Biochemist: The target is a plasmid stabilization system protein from Gammaproteobacteria.

Target sequence: MISLSIHPEASIEIKTAYHWYQRQVTGLGDDFLLELRTAHQAITIAPEACPKFSQNCRRFLLSKFPFSVIYENNENTVFIIAIMHNSRKPKYWSERH

Starting minibinder sequence: MSEYERIAEIIQEKIAELLVEVVEMAEQGKSLGEAKEAVGDAWREVTRLIDESDDYSEWYSELFDQLENALIELYRIILKLFQ

In silico complex, binder last:
């Protein structure tokens, strides 16, 4: 059984994006969360399927919203490091472990 | 024509095509969910195009910002159209 956990800063990124989208259009943030939930499920089903993004980090690119899920996979544990907006430069999460 | 300008032009063409398509969907009595799916299919295609052509990091960021703004505006339109 693959366990999934999330870095507190990634949780903040999710909440920030959700509220931003909801302020733009009611319901848009709900659709963001729906795609993100689907991405987390896909990652737990096939944690080694996504291409490596840096040393032990992998990246799942969302198709509708311009975000990527940055995660590590260690011994049947998936750790979500960041929910990165694609406009941001990589590695701002490098101190998260 | 630069890679950025080519992709930006494709984004604009997709937006124009989607506007016609969603108006037709509303006239045909299709659901809001179907309109959202059409937007998602187009965005998946363009997202992959941007990601595969990432030799221009500054332009890469600008293109994703353009997609985000267009998504917001398209949602405003389709929510009004399908009320």
């Amino acid at each position: 059984m693959i366990s999934l956990s999330i870095h507190p800063e990634a949780s903040i990124e999710i909440k920030t994006a959700y509220h931003w989208y909801q302020r733009q259009v009611t319901g848009l943030g709900d659709d963001f969360l729906l795609e993100l939930r689907t991405a987390h499920q896909a990652i737990t089903i096939a944690p080694e399927a996504c291409p490596k993004f840096s040393q032990n980090c992998r990246r799942f690119l969302l198709s509708k919203f311009p975000f990527s899920v940055i995660y590590e996979n260690n011994e049947n544990t998936v750790f979500i490091i960041a929910i990165m907006h694609n406009s941001r430069k990589p590695k701002y999460w490098s101190e998260r472990h | 024509m630069s890679e950025y300008e080519r992709i930006a032009e494709i984004i604009q063409e997709k937006i124009a095509e989607l506007l016609v398509e969603v108006v037709e969907m509303a006239e045909q009595g299709k659901s809001l969910g179907e309109a959202k799916e059409a937007v998602g299919d187009a965005w998946r295609e363009v997202t992959r195009l941007i990601d595969e052509s990432d030799d221009y990091s500054e332009w890469y960021s600008e293109l994703f910002d353009q997609l985000e703004n267009a998504l917001i505006e398209l949602y405003r339109i389709i929510l009004k159209l399908f009320q």

Structural biologist: Every structure and binding outcome we discuss is computed rather than measured.

Biochemist: What does the replacement Y75R do to the binder?

Structural biologist: Tyr75, on the binder's third helix, lies against the target's Val25, Leu28 and Asp31 and hydrogen-bonds to Asp31 and Lys64. The variant is predicted to bind far more weakly. Arginine forms a salt bridge with Asp31, but the target's Lys64 loses its hydrogen bond and its packing with the binder's Trp43 and Leu71. A positive charge probably sits poorly near that lysine.

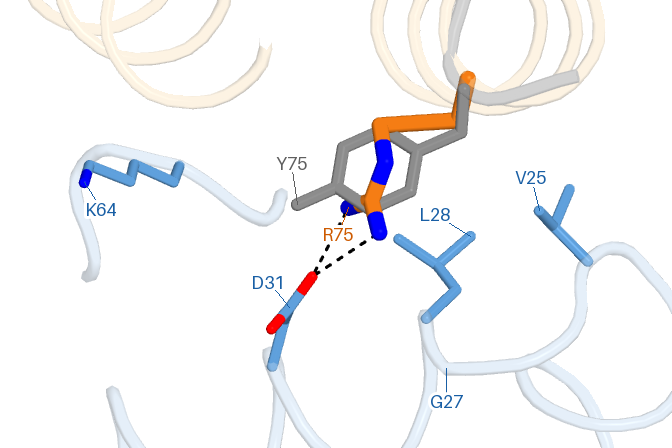
Y75R is shown with the target's Val25, Leu28, Asp31 and Lys64, with the old side chain gray, the new one orange and target residues blue. These views use one predicted model apiece and draw its polar contacts as dashes; the description keeps to bonds found in a majority of the models.

Biochemist: And F64W, on the same helix?

Structural biologist: The binder's Phe64 rests on the target's Pro66 and Asn86. This variant ranks higher and becomes the running best. Tryptophan keeps those contacts and reaches the target's Ser87. Its broader ring seems to cover these loops better, even though the binder's Tyr60 and Ser61 lose hydrogen bonds.

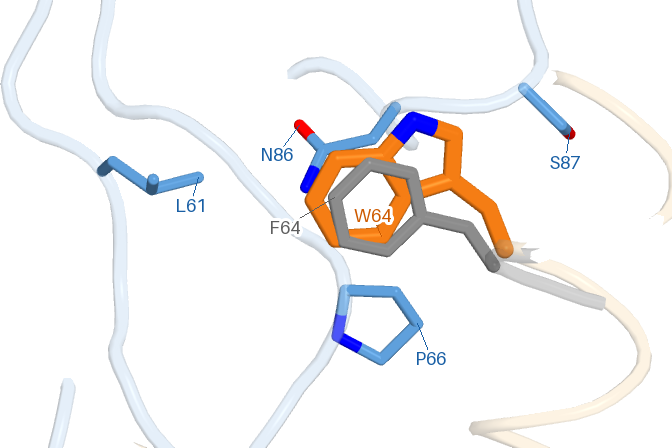
F64W is shown with the target's Pro66, Asn86 and Ser87.

Biochemist: What about Y75R with that tryptophan in place?

Structural biologist: The binder's Tyr75 still touches the target's Val25, Leu28, Asp31 and Lys64. The variant ranks far below the running best. Arginine again pairs with Asp31, but leaves Val25 and Lys64, while the binder's Leu71 loses Leu28 and Lys64. A salt bridge apparently cannot substitute for the ring's packing.

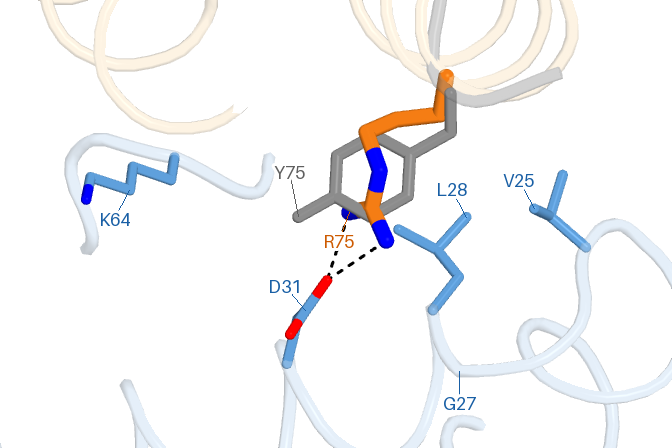
Y75R is shown with the target's Val25, Leu28, Asp31 and Lys64.

Biochemist: How do W43M, D51E and Y56W fare together?

Structural biologist: On the binder's second helix, Trp43 touches the target's Lys64, while Asp51 forms a salt bridge with Arg59 and contacts Leu61. The binder's loop residue Tyr56 meets the target's Phe53 and Pro90. The variant is level by the score, so the running best stays. Methionine and glutamate preserve their contacts, and tryptophan trades Pro90 for Arg59, so the interface may simply be equivalent.

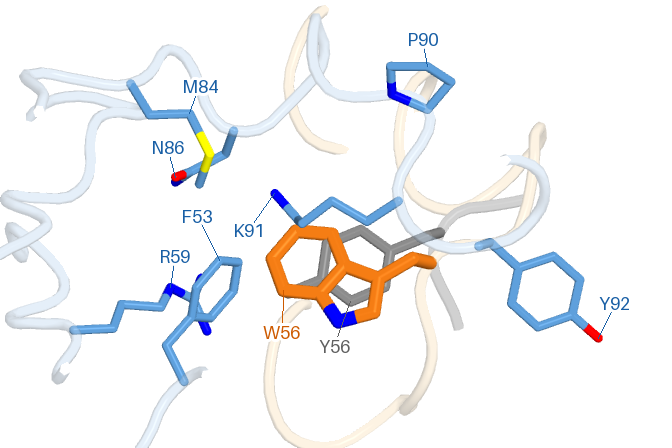
Y56W is shown with the target's Phe53, Arg59 and Pro90.

Biochemist: What happens with D54F, E68Y and R76E?

Structural biologist: The binder's Asp54 only grazes the target's Asn86. Its Glu68 hydrogen-bonds to the target's Tyr21 and His85 and also touches Trp20 and Pro66, while its Arg76 bonds to the Gln24 backbone and lies against Val25. The variant is far inferior by the score, and no reliable bound arrangement emerges. Losing the glutamate's hydrogen bonds could matter, but the replacements cannot be separated.

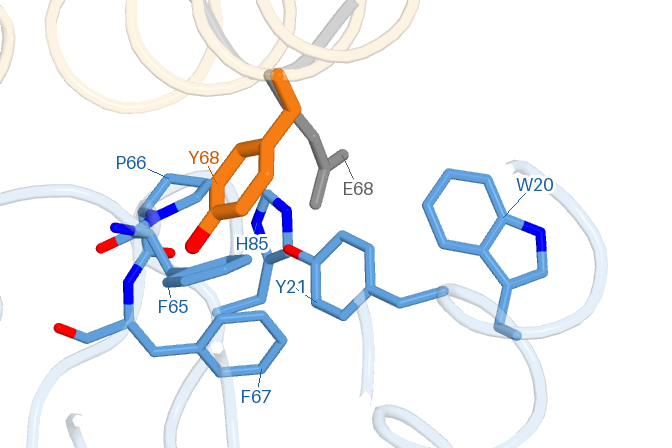
E68Y, laid onto the earlier design's pose, is shown with the target's Trp20, Tyr21, Pro66 and His85.

Biochemist: And D51F, L71S and Y75S?

Structural biologist: The binder's Asp51 pairs with the target's Arg59, its Leu71 nestles against Leu28, Lys64 and Phe65, and its Tyr75 covers Val25, Leu28 and Asp31. Predicted binding is much weaker, and the binder cannot be placed with confidence. Serines offer little hydrophobic surface and phenylalanine cannot form a salt bridge, so any of these could contribute.

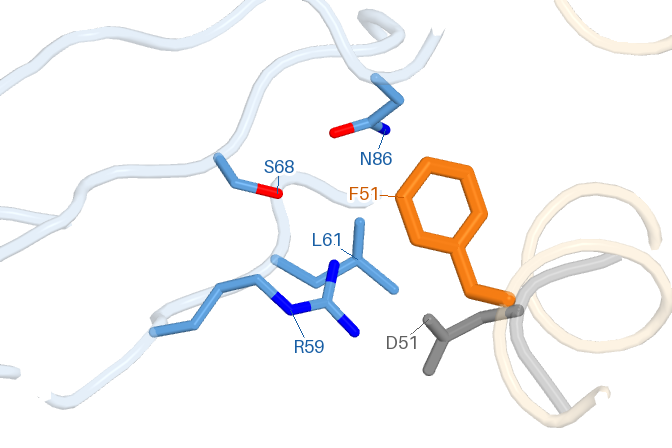
D51F, laid onto the earlier design's pose, is shown with the target's Arg59 and Leu61.

Biochemist: What does I77L do?

Structural biologist: Ile77, on the binder's third helix, has no consistent contact with the target. The variant ranks lower. Leucine makes no steady contact either, and the binder's Leu79 now touches the target's Val25. The contacts do not explain the drop.

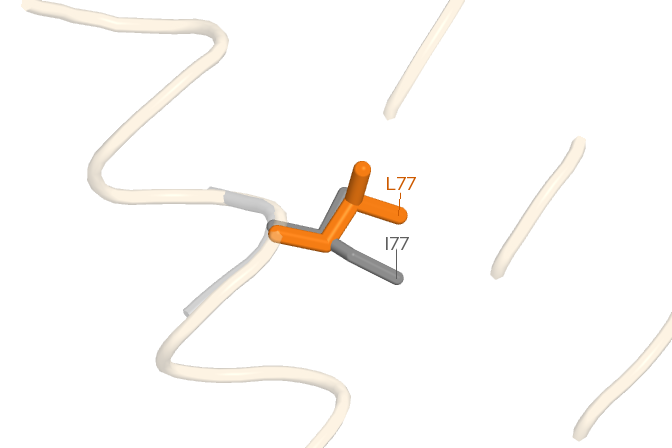
I77L is shown with no target residue close enough to draw.

Biochemist: How about K36L, E68M and R76M?

Structural biologist: Lys36, on the binder's second helix, forms a salt bridge with the target's Asp31. The binder's Glu68 bonds to the target's Tyr21 and His85, and its Arg76 to the Gln24 backbone. This variant is predicted to bind far more weakly, with no dependable model of the complex. Nonpolar side chains cannot reproduce those interactions, which may explain the result without singling out a position.

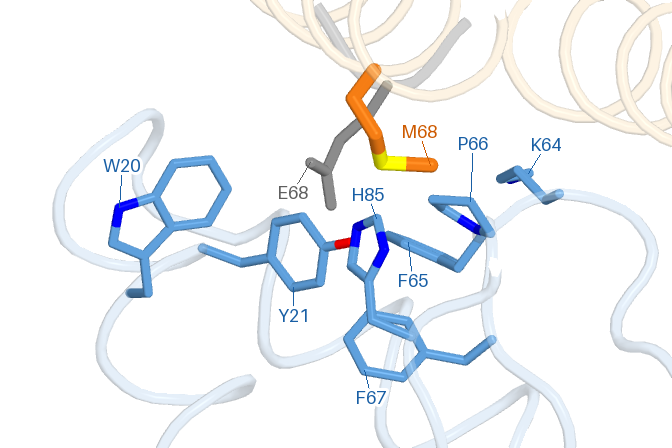
E68M, laid onto the earlier design's pose, is shown with the target's Trp20, Tyr21, Pro66 and His85.

Biochemist: What comes of W64Y, E68I and L71I?

Structural biologist: Along the binder's third helix, Trp64 covers the target's Pro66, Asn86 and Ser87, Glu68 bonds to Tyr21 and His85, and Leu71 touches Leu28, Lys64 and Phe65. The variant ranks much lower, and its position on the target is uncertain. A smaller ring, lost hydrogen bonds and branching near the helix backbone could together spoil the fit.

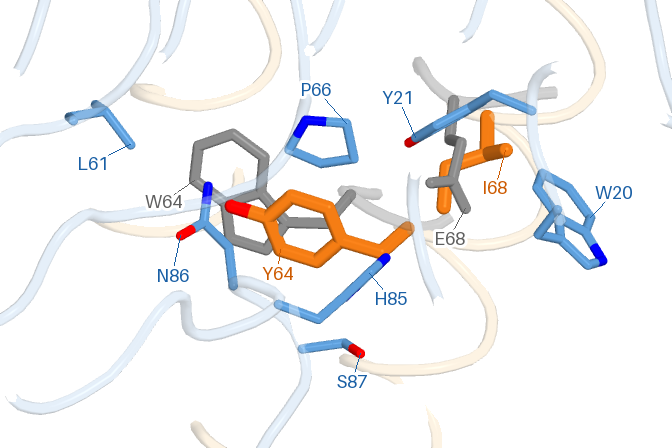
E68I and W64Y are shown with the target's Tyr21, Pro66, His85, Asn86 and Ser87.

Biochemist: And Q28E, W43M and D65K?

Structural biologist: Gln28, on the binder's first helix, makes no lasting target contact. The binder's Trp43 touches the target's Lys64, and its Asp65 hydrogen-bonds to Ser87. This variant is predicted to bind more tightly, and all three replacements enter the running best. Glu28 stays clear of the target, Met43 keeps the Lys64 contact, and Lys65 lies against Ser87. The binder's Arg44 gains a backbone-to-backbone hydrogen bond with the target's Ser63. That bond also appears in the level variant containing W43M, so the source of the gain is unclear.

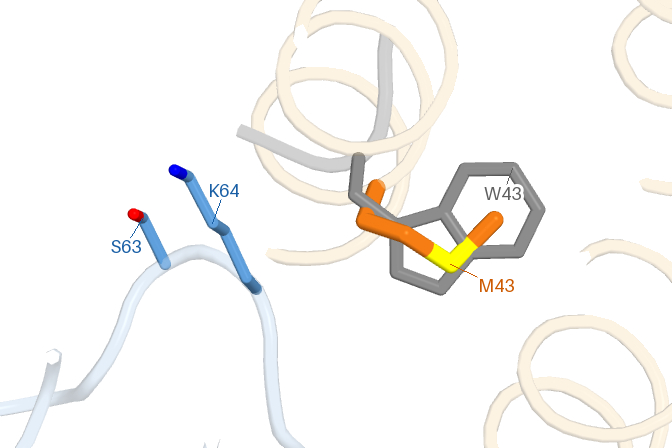
W43M is shown with the target's Ser63 and Lys64.

Biochemist: What about R44K, L67K and Y75R?

Structural biologist: The binder's Arg44 rests on the target's Ser63, backbone bonded to backbone, while its Leu67 has no regular target partner. Its Tyr75 covers the target's Val25 and Leu28 and bonds to Asp31. The variant is far inferior by the score and yields no trustworthy pose. Y75R is the likely cause, given its showing alone.

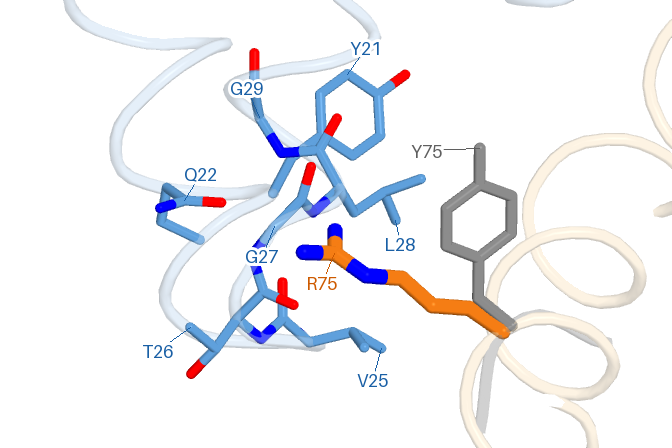
Y75R, laid onto the earlier design's pose, is shown with the target's Val25, Gly27 and Leu28.

Biochemist: How do Y56A, W64Y and I72M compare?

Structural biologist: The binder's Tyr56 touches the target's Phe53 and Pro90, its Trp64 covers Pro66, Asn86 and Ser87, and its Ile72 meets Trp20 and Gln24. Predicted binding is weaker than for the running best. Alanine loses both contacts, tyrosine misses Ser87, and methionine exchanges Trp20 for Leu28. Reduced aromatic packing is a plausible reason, though no replacement is isolated.

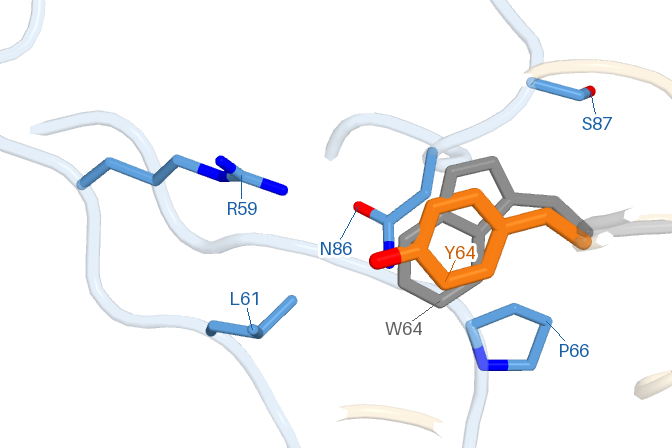
W64Y is shown with the target's Pro66, Asn86 and Ser87.

Biochemist: What does L67K do alone?

Structural biologist: Leu67, on the binder's third helix, does not steadily touch the target. The variant ranks about the same and is not kept. Lysine hydrogen-bonds to the backbone of the target's Ser63 and Lys64, but the binder's Arg44 loses its bond to Ser63, and its Leu71 leaves the target's Leu28. Gains and losses may cancel.

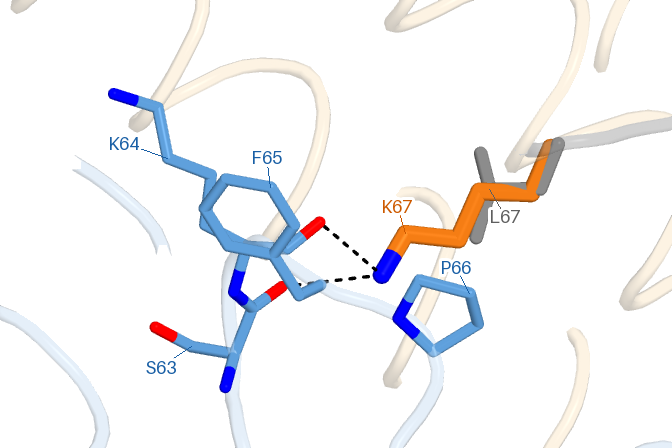
L67K is shown with the target's Ser63, Lys64, Phe65 and Pro66.

Biochemist: And R44K alone?

Structural biologist: The binder's Arg44 has its packing and backbone bond with the target's Ser63. Predicted binding is essentially unchanged, so arginine stays. Lysine keeps both interactions, as expected for a similar side chain and a bond made by the backbone. With L67K also neutral, Y75R looks still more responsible for the result when all three are combined.

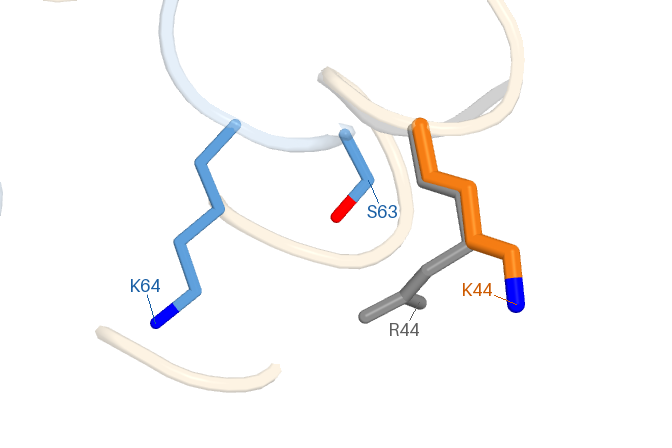
R44K is shown with the target's Ser63 and Lys64.

Biochemist: What happens with G40W, D54S and R76T?

Structural biologist: The binder's Gly40, on the second helix, and Asp54 only brush the target's Lys64 and Asn86, respectively. Its Arg76 bonds to the target's Gln24 backbone and touches Val25. The variant is comparable by the score, leaving the running best in place. Tryptophan adds packing on the target's Asp31, Lys64 and Phe65, serine makes no steady contact, and threonine just skims Val25. The added packing may offset the arginine's loss, or neither may matter much.

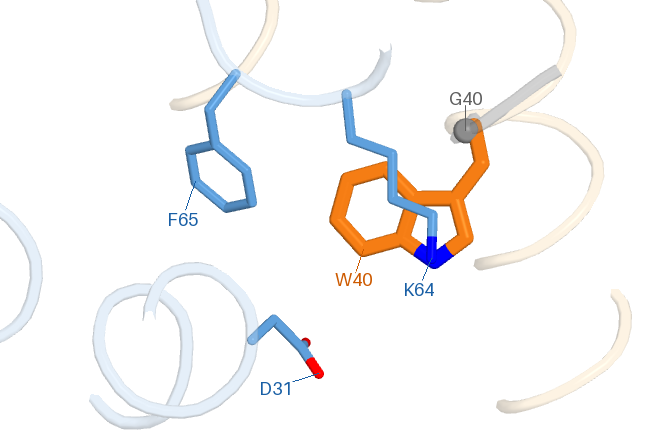
G40W is shown with the target's Asp31, Lys64 and Phe65.

Biochemist: How about W59E?

Structural biologist: Trp59, early in the binder's third helix, has no persistent target contact. The variant ranks level and is not carried forward. Glutamate also stays off the target, which probably explains why such different chemistry matters so little.

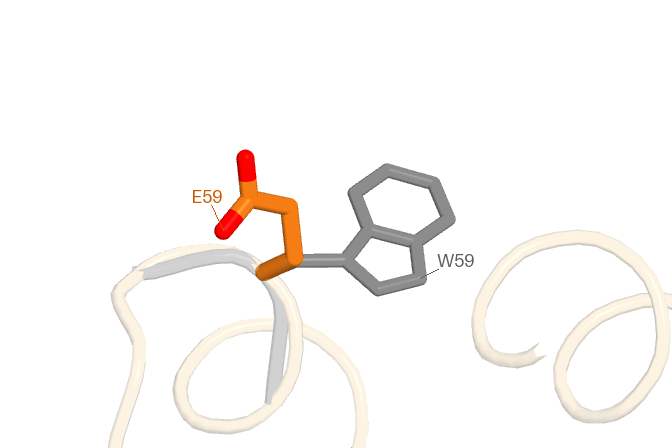
W59E is shown with no target residue near enough to draw.

Biochemist: And D51Y, E68N and L71Y?

Structural biologist: The binder's Asp51 pairs with the target's Arg59, its Glu68 bonds to Tyr21 and His85, and its Leu71 touches Leu28, Lys64 and Phe65. The variant is inferior by the score. Tyr71 keeps the leucine's partners, but Tyr51 only packs on Arg59 and Leu61, and Asn68 retains the Tyr21 bond while losing His85 and Trp20. The binder's Tyr56 gains a bond to Arg59, and its Arg44 loses the one to Ser63. Removing both carboxylates may account for the decline.

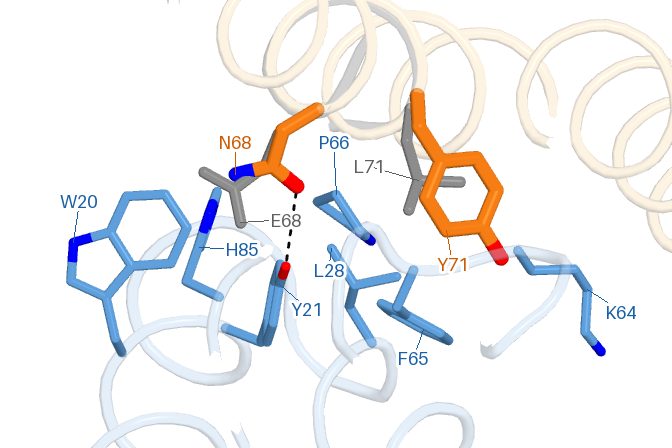
E68N and L71Y are shown with the target's Tyr21, Leu28, Lys64, Phe65 and His85.

Biochemist: Which design is best overall?

Structural biologist: The one carrying F64W, Q28E, W43M and D65K. It is predicted to bind more tightly than the start, with a confidently modelled interface.

Its sequence: MSEYERIAEIIQEKIAELLVEVVEMAEEGKSLGEAKEAVGDAMREVTRLIDESDDYSEWYSELWKQLENALIELYRIILKLFQ

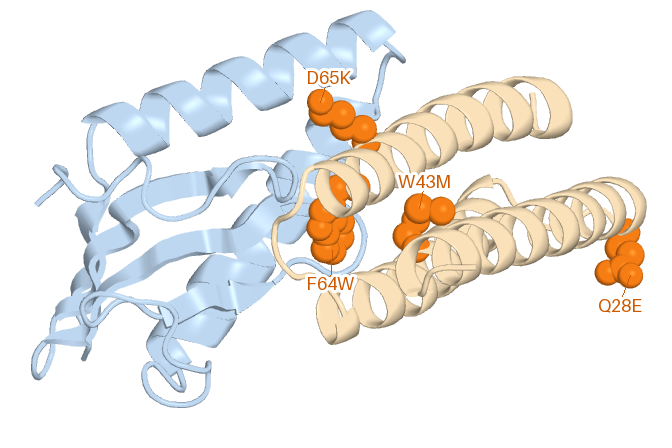
The final complex is shown with the target pale blue, the binder pale orange and side chains that differ from the start as orange spheres.

Biochemist: So what does this target want from a binder?

Structural biologist: The predictions favor an interface carried by the binder's third helix. The clearest preferences are tryptophan at 64, over the target's Pro66, Asn86 and Ser87, and tyrosine at 75, covering Val25 and Leu28 while bonding to Asp31. They also favor glutamate at 68, reaching the target's Tyr21 and His85, and leucine at 71, against Leu28, Lys64 and Phe65, although those positions change only alongside others.

With the same caution, they favor an acidic side chain at binder position 51 for the target's Arg59, an aromatic one at 56 for Phe53, and lysine at 36 for Asp31. Binder positions 44, 59 and 67 tolerate the replacements tried alone. The predictions argue against arginine at 75, leucine at 77, and combinations that shrink the packing side chains or strip away the polar partners of the target's Tyr21, His85 and Arg59.